Client: What surface does this nanobody cover?

Consultant: It lies across a helix, two loops and neighbouring strands of a GNAT family N-acetyltransferase from Actinomycetes. None of these binders has been made or assayed; structures and binding effects alike are predictions.

Client: Here are the sequences, each numbered sequentially, without an antibody scheme.

Target: MEITRIRKGSTEDIPVILGLLDGAVDWLVSQGRTRQWGTQHWSQRPRAAEVVHRLVKAGDPWIAEIDGFPAGTLTLSEGPGDYIAPLDEPERYIHLLAADHRFTGRGVGSALLAHAAEETRRAGFSLLRVDCYAGDDGKLVAYYERSGFTRTEAFTYGEDRWPGQVLARRV

Starting nanobody: EVQLVESGGGLVQTGDSLRLSCAASGSDISTYAVAWFRQAPGKQRELVARVYHNGKKKYADFAKVRFTISRDTAKQTVYLQMSSLRPEDTAVYYCAVYIWDLEYWGQGTQVTVSS

Computed backbone of the complex, before any changes:
């Protein structure tokens, strides 16, 4: 099966987005990877669900579909959350990237990242950024690098010293 | 869970300086973004200043020249140094910390600037 389209989402897609995030948590846990997003479903955490509402309402959610089934999502905004310093340069920023593990190997994440880059260019921006978990031997960082992103700022977050990496792509 | 307690407010005269403190407990806030907001009676709460995880600072336009945000990670305290105070700076000043996308707030400290 191949991606049949990537469509603009809305707040009406929040249940689908939460479902994709929940599925991603389950998949990470099944792989023994519990530091990226913990072990609880996003939909079962009222404050996390509210964060998703805020990001989707304020930004531009996108839904990748395979034969009408939601297969992945990301949300574009104009900067990182309040926890990371913005740049002075106008930018687009990726939040909430998740893909349904049942479509692993079908290029859903890569298609979403390519779409984000194109939307960034079409909107008149030259900079697209993201931050991600840098643990698990750098698996997620390498994933973004294969999609044309370059490492910029590494950071450590919170008491558990969560390793983070900001990455950038010129479009 | 992180708790924030503001102090240092009070009644001062136009032109005075004042330093507000925000003591954090229950969590190490060294790597978090922290901010000061203010709310005057009948007005919406507004950003005064923010310091991010990497030390970069942002100020509201009214604060850029007269106010300085800083943090002392050893004391787990955030400061707002205010100078050349004006009656329009009269407000309750709130400290906030951002842990990822979660916001935590103190109860506020009153600053009153008389003419």
């Amino acid at each position: 099966m191949e991606i049949t389209r990537i469509r603009k989402g809305s707040t009406e897609d929040i249940p689908v987005i939460l479902g994709l995030l929940d599925g991603a948590v389950d998949w990470l846990v099944s792989q023994g990877r519990t530091r990226q997003w913990g072990t609880q479903h996003w939909s079962q955490r009222p404050r996390a669900a509210e964060v998703v509402h805020r990001l989707v309402k304020a930004g531009d959610p996108w839904i990748a579909e395979i034969d009408g089934f939601p297969a992945g999502t990301l949300t574009l905004s104009e900067g990182p959350g309040d926890y990371i310093a913005p740049l002075d340069e106008p930018e687009r920023y990726i939040h909430l990237l998740a893909a349904d593990h049942r479509f692993t190997g079908r290029g859903v994440g890569s298609a979403l990242l390519a779409h984000a880059a194109e939307e960034t260019r079409r909107a008149g921006f030259s900079l697209l950024r993201v931050d991600c978990y840098a643990g698990d031997d750098g698996k997620l960082v390498a994933y973004y690098e294969r999609s044309g992103f370059t490492r910029t700022e590494a950071f450590t977050y919170g008491e558990d010293r969560w390793p983070g990496q900001v990455l950038a792509r010129r479009v | 869970e992180v708790q924030l307690v503001e102090s240092g407010g009070g009644l001062v005269q136009t032109g005075d300086s004042l330093r507000l403190s925000c003591a954090a407990s229950g969590s190490d806030i060294s790597t978090y973004a922290v901010a000061w907001f203010r709310q005057a009676p009948g007005k919406q709460r507004e950003l005064v200043a923010r310091v991010y995880h990497n030390g970069k600072k942002k100020y509201a336009d009214f604060a850029k020249v007269r106010f300085t945000i800083s943090r002392d990670t050893a004391k787990q305290t955030v400061y707002l140094q205010m100078s050349s105070l004006r009656p329009e700076d009269t407000a309750v000043y709130y400290c906030a910390v951002y842990i990822w996308d979660l916001e935590y707030w103190g109860q506020g400290t009153q600053v009153t600037v008389s003419s």

What does D101→F + L102→T in the binder's CDR3 do?

Consultant: Predicted affinity holds about level, so the starting design remains the template, the best so far on which changes are made. D101 rests against target V51 and Y83; phenylalanine also reaches L55 and H95, and its backbone hydrogen-bonds to R54. However, T102 gives up leucine's contact with target R47 and only grazes R54. The effects may cancel.

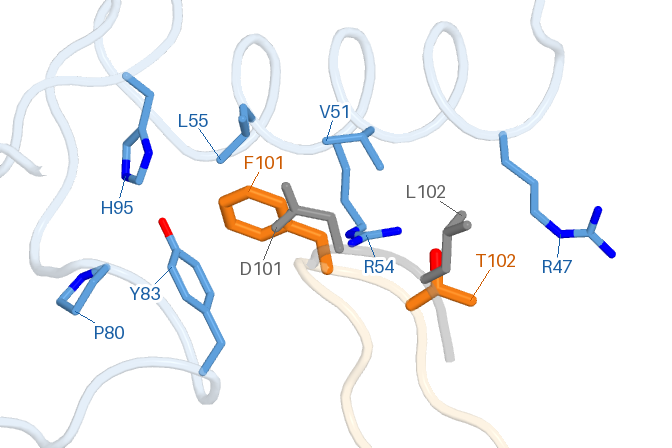
D101→F + L102→T near target R47, V51, L55, Y83 and H95, with old side chains gray, new ones orange and target residues blue. Dashes in these pictures mark polar contacts in a single prediction; the text follows the consensus of the predictions, so the two can differ.

Client: And K57→L + Y104→L?

Consultant: Computed binding goes up, and both changes enter the template. Position 57 in CDR2 has no lasting target contact either way, and 104 in CDR3 only brushes target R47. Elsewhere, binder T31 and Y32 gain hydrogen bonds to the backbone of target G158 and E159, while binder D28 and W100 lose bonds. The changed residues' own contacts don't explain the result.

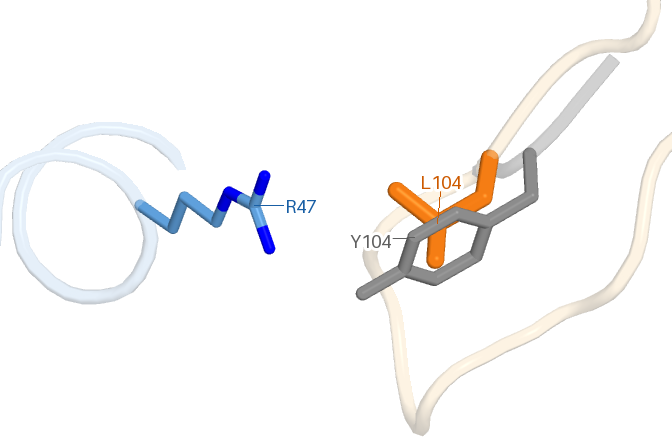
Y104→L beside target R47.

Client: What about K56→P in CDR2?

Consultant: That is a predicted loss. Lysine and proline both lie against target A85, but nearby binder H53 loses its contact with target F155. Proline restricts the backbone and may reshape CDR2.

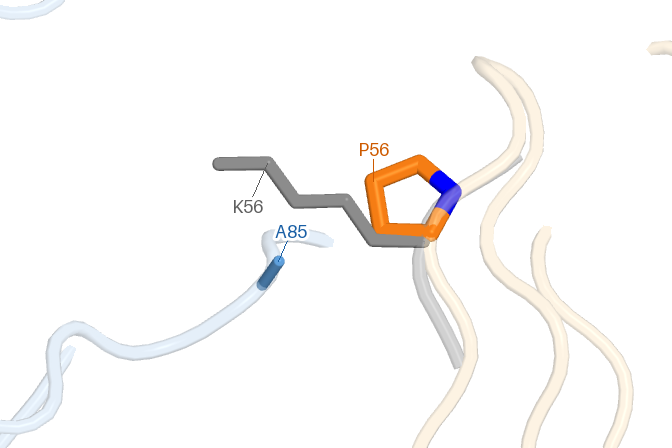
K56→P beside target A85.

Client: How does R50→Y + Y98→E fare?

Consultant: Predicted affinity falls sharply. In the template, R50 in CDR2 forms a salt bridge with target D82, and Y98 in CDR3 rests on D82 and Y83. The variant cannot be placed reliably. Removing a positive partner for D82 while adding a negative neighbour is plausibly unfavourable, though this round cannot separate the two.

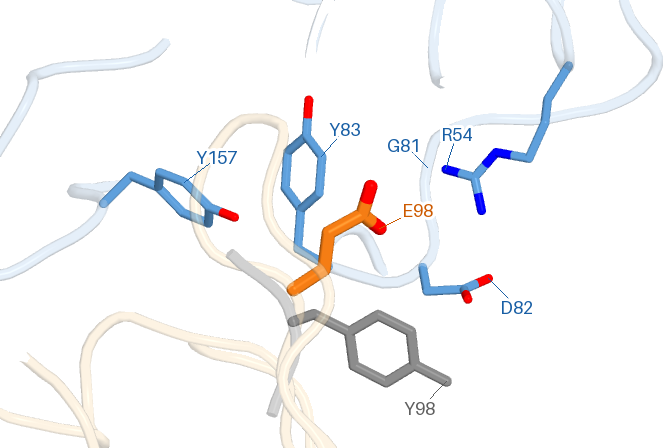
Y98→E near target D82, Y83 and Y157.

Client: And T31→D + Y52→V?

Consultant: A large predicted loss follows, with no dependable model of the complex. T31 in CDR1 normally hydrogen-bonds to the backbone of target G158 and E159, while Y52 in CDR2 covers target Y83 through P86. Aspartate might be repelled by E159, and valine may be too small to span that loop.

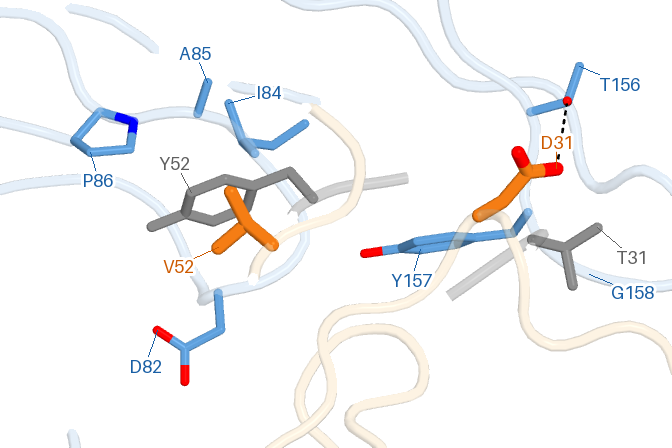
T31→D + Y52→V near target I84, A85, P86 and G158.

Client: What if both become leucine, T31→L + Y52→L?

Consultant: Computed binding again goes far down, and the binder's position is uncertain. Leucine has neither threonine's hydroxyl for bonding to the target backbone nor tyrosine's broad ring. Since this pair is neutral, added charge is unlikely to be the whole problem at these positions.

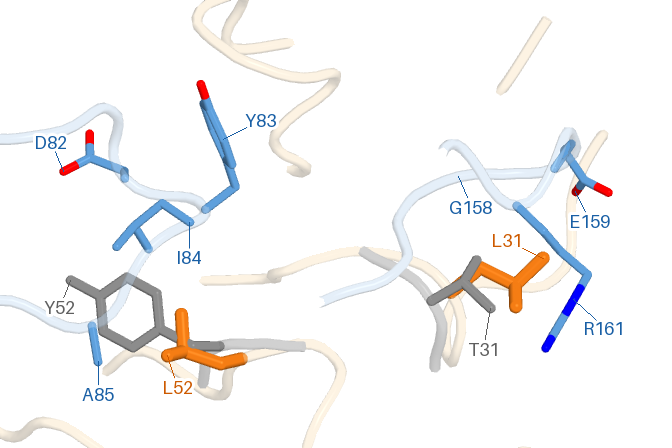
T31→L + Y52→L near target Y83, I84, G158 and E159.

Client: And T31→Q alone?

Consultant: Predicted affinity falls steeply. Glutamine still touches target G158 and bonds to its backbone, but threonine's backbone-to-backbone bond there and its bond to E159 disappear. Binder Y32 and A33 also lose hydrogen bonds to target E159 and Y157. The longer side chain seems to disturb how CDR1 lines up against the target.

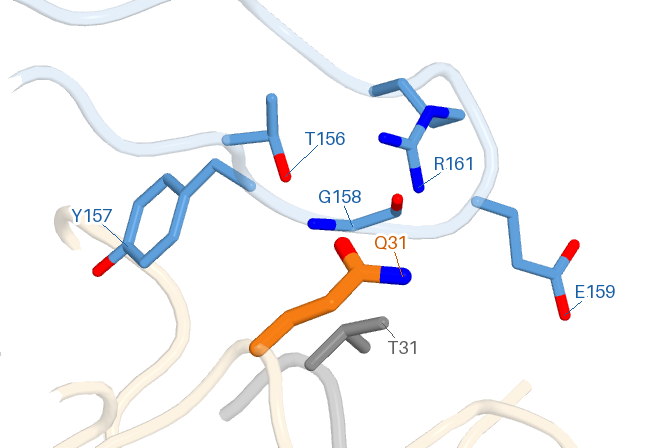
T31→Q near target Y157, G158 and E159.

Client: What comes of A33→M + H53→F?

Consultant: It brings a large predicted loss. A33 in CDR1 sits against target Y83, its backbone bonding to Y157. H53 in CDR2 bonds to the backbone of target Y83 and touches F155 and Y157. No trustworthy arrangement emerges for the variant. Methionine may crowd the site, and phenylalanine cannot make histidine's side-chain hydrogen bonds; either could be responsible.

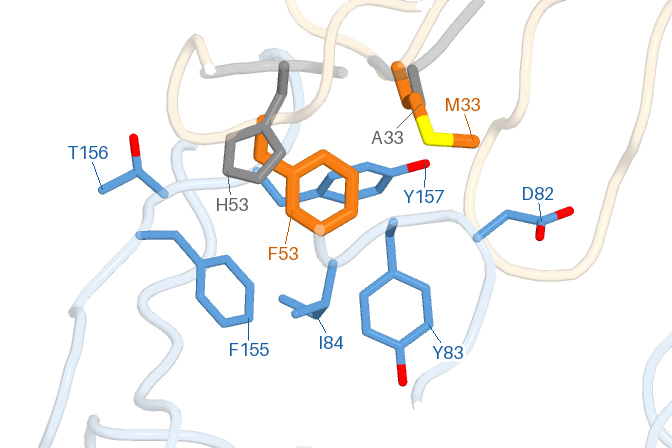
A33→M + H53→F near target Y83, F155 and Y157.

Client: How about R50→L + K56→I?

Consultant: Computed binding goes down a long way. I56 keeps lysine's contact with target A85, whereas L50 loses the salt bridge to D82 and has no consistent partner. The missing charge pair is the likelier cause, in keeping with the round containing R50→Y, but neither round isolates it.

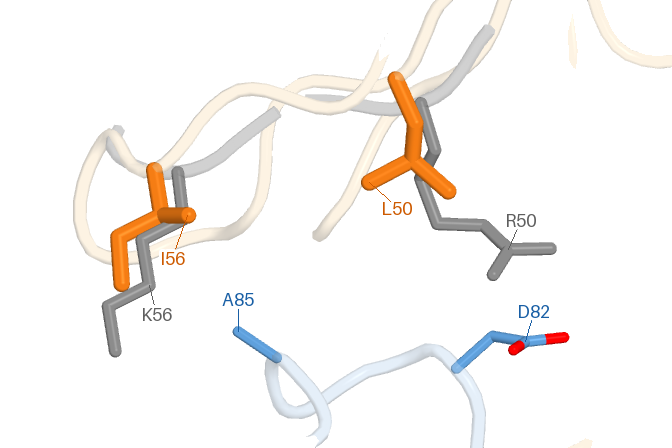
R50→L + K56→I beside target D82 and A85.

Client: What does D101→Y do?

Consultant: Predicted affinity rises, and Y101 joins the template. It keeps aspartate's contacts with target V51 and Y83, extends to L55, G81 and H95, and hydrogen-bonds to Y83 and H95. Binder H53 also picks up target I84 and E153. The pocket around 101 appears to suit a ring with a polar tip. Phenylalanine lacks that tip, but its round includes L102→T on another template, so the comparison is only suggestive.

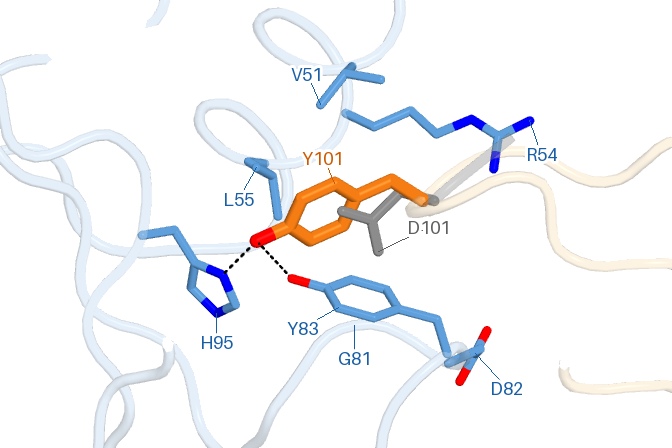
D101→Y among target V51, L55, G81, Y83 and H95.

Client: And N54→G in CDR2?

Consultant: Computed binding goes down. Asparagine hydrogen-bonds to target E153, while glycine makes no persistent contact. Losing that bond, perhaps along with a looser loop, would account for it.

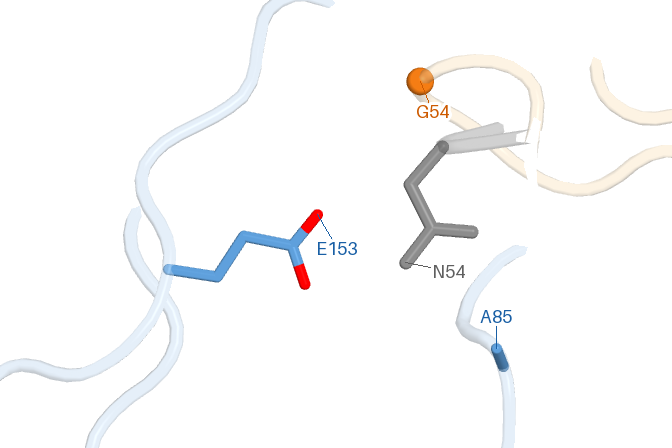
N54→G near target A85 and E153.

Client: What about its neighbour, H53→D?

Consultant: The predicted loss is large. Histidine fits against target I84, F155 and Y157, bonding to E153 and the backbone of Y83. Aspartate merely skims Y83 and F155. It probably leaves the site underfilled while bringing a negative charge near E153.

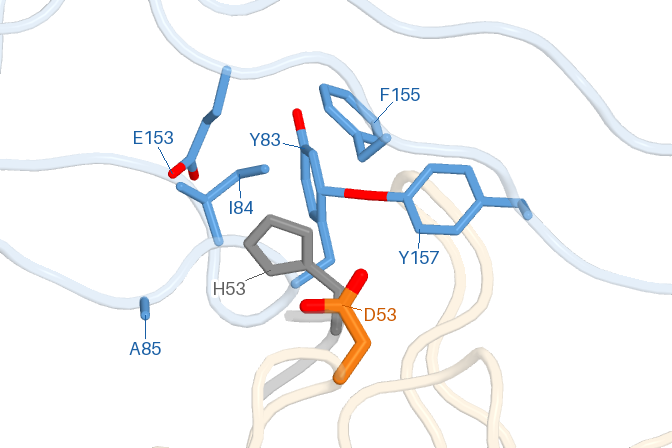
H53→D among target Y83, I84, E153, F155 and Y157.

Client: How does A33→I turn out?

Consultant: Predicted affinity falls heavily, and the complex has no reliable geometry. Alanine's methyl group lies against target Y83 while its backbone bonds to Y157. Such a close approach may leave no room for a branched side chain.

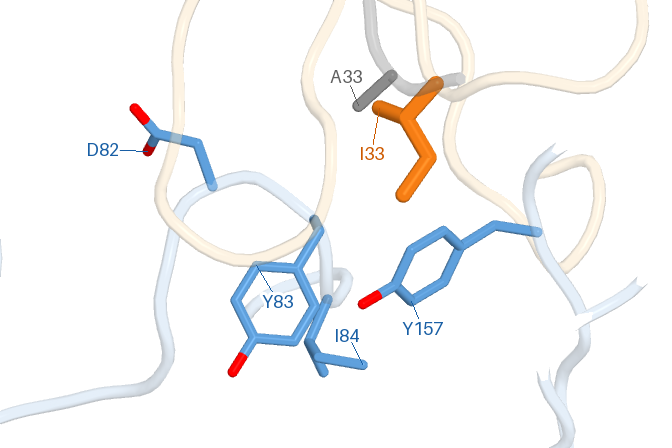
A33→I near target Y83 and Y157.

Client: And W100→F + L104→Y in CDR3?

Consultant: This is a predicted gain, and the template takes both, restoring the original tyrosine at 104. F100 touches the same target aromatics as tryptophan: Y83, Y157 and W162. Y104 settles against target R47, where leucine has no stable contact, and the backbone of binder E103 gains a bond to R47. A better fit of the smaller ring, the added hold on R47, or both could explain it.

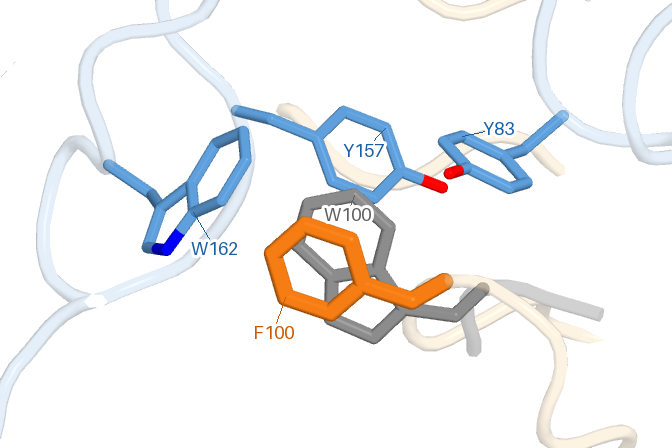
W100→F among target Y83, Y157 and W162.

Client: What happens with F100→G?

Consultant: Computed binding goes down sharply. Glycine loses target W162 and hardly reaches Y83 and Y157, and CDR1 loses contacts with target Y157 and E159. Binder I99 now touches Y157, but apparently cannot replace a ring in that aromatic cluster.

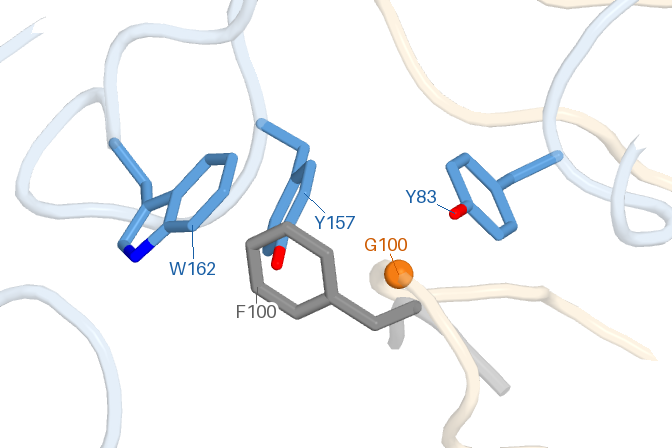
F100→G among target Y83, Y157 and W162.

Client: And Y101→I + E103→R?

Consultant: Predicted affinity falls a long way. Isoleucine keeps target V51, L55 and Y83 but loses G81 and the hydrogen bonds to H95 and R54. E103 forms a salt bridge with target R54 and a backbone bond to R47; arginine only grazes R54, whose charge it shares. Removing glutamate's possible repulsion with target D82 seemingly does not compensate. Either change could dominate.

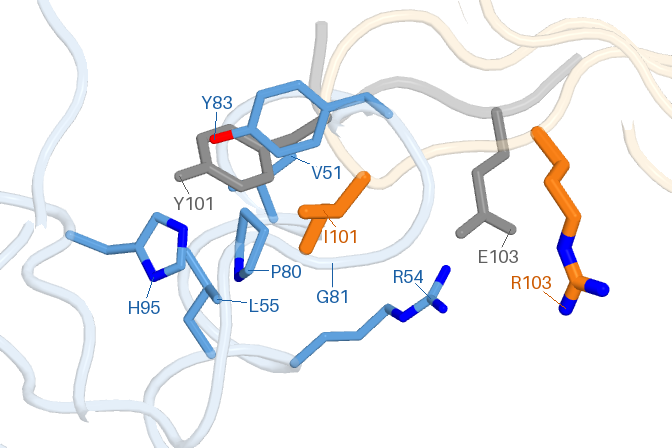
Y101→I + E103→R near target V51, R54, L55, Y83 and H95.

Client: What about A33→L?

Consultant: It gives a large predicted loss. Leucine keeps the contact with target Y83 and the backbone bond to Y157, but lies against D82 in place of Y157. Binder R50 and Y52 lose their packing against D82, and H53 its backbone-to-backbone bond with Y83. Crowding is a reasonable inference, and it fits isoleucine and methionine here too.

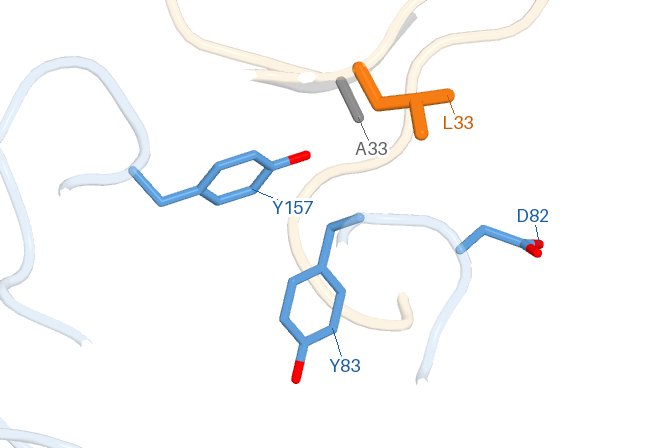
A33→L near target D82, Y83 and Y157.

Client: Which design comes out best overall?

Consultant: The template carrying K57→L + W100→F + D101→Y, with position 104 back to tyrosine. Its predicted affinity is far above the starting design's, and its interface is modelled with confidence.

Final nanobody: EVQLVESGGGLVQTGDSLRLSCAASGSDISTYAVAWFRQAPGKQRELVARVYHNGKLKYADFAKVRFTISRDTAKQTVYLQMSSLRPEDTAVYYCAVYIFYLEYWGQGTQVTVSS

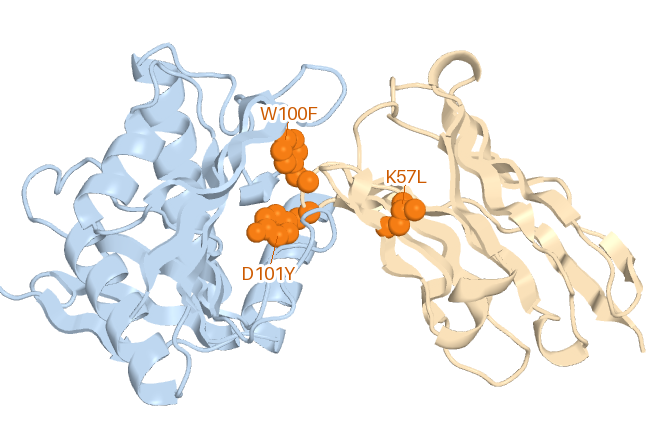
The whole final complex, with the target pale blue, the binder pale orange and side chains that differ from the start as orange spheres.

Client: So what does this target want from a binder?

Consultant: The predictions favor aromatic rings in CDR3: phenylalanine at 100 against target Y83, Y157 and W162, and tyrosine at 101 reaching from V51 and L55 to H95. Binder E103 and Y104 meet target R54 and R47, though their individual contributions, like that of binder L57, are unresolved.

In CDR2, they favor histidine at 53 and asparagine at 54, both bonding to target E153. Paired changes also support keeping a positive R50 opposite target D82 and a broad Y52 over the adjoining loop. In CDR1, they favor small residues, threonine at 31 and alanine at 33, which seem to let the backbone approach target Y157 through E159.

They argue against extra bulk at 31 or 33, proline at 56, aspartate at 53, glycine at 54 or 100, and combinations that remove the salt bridges to target D82 and R54.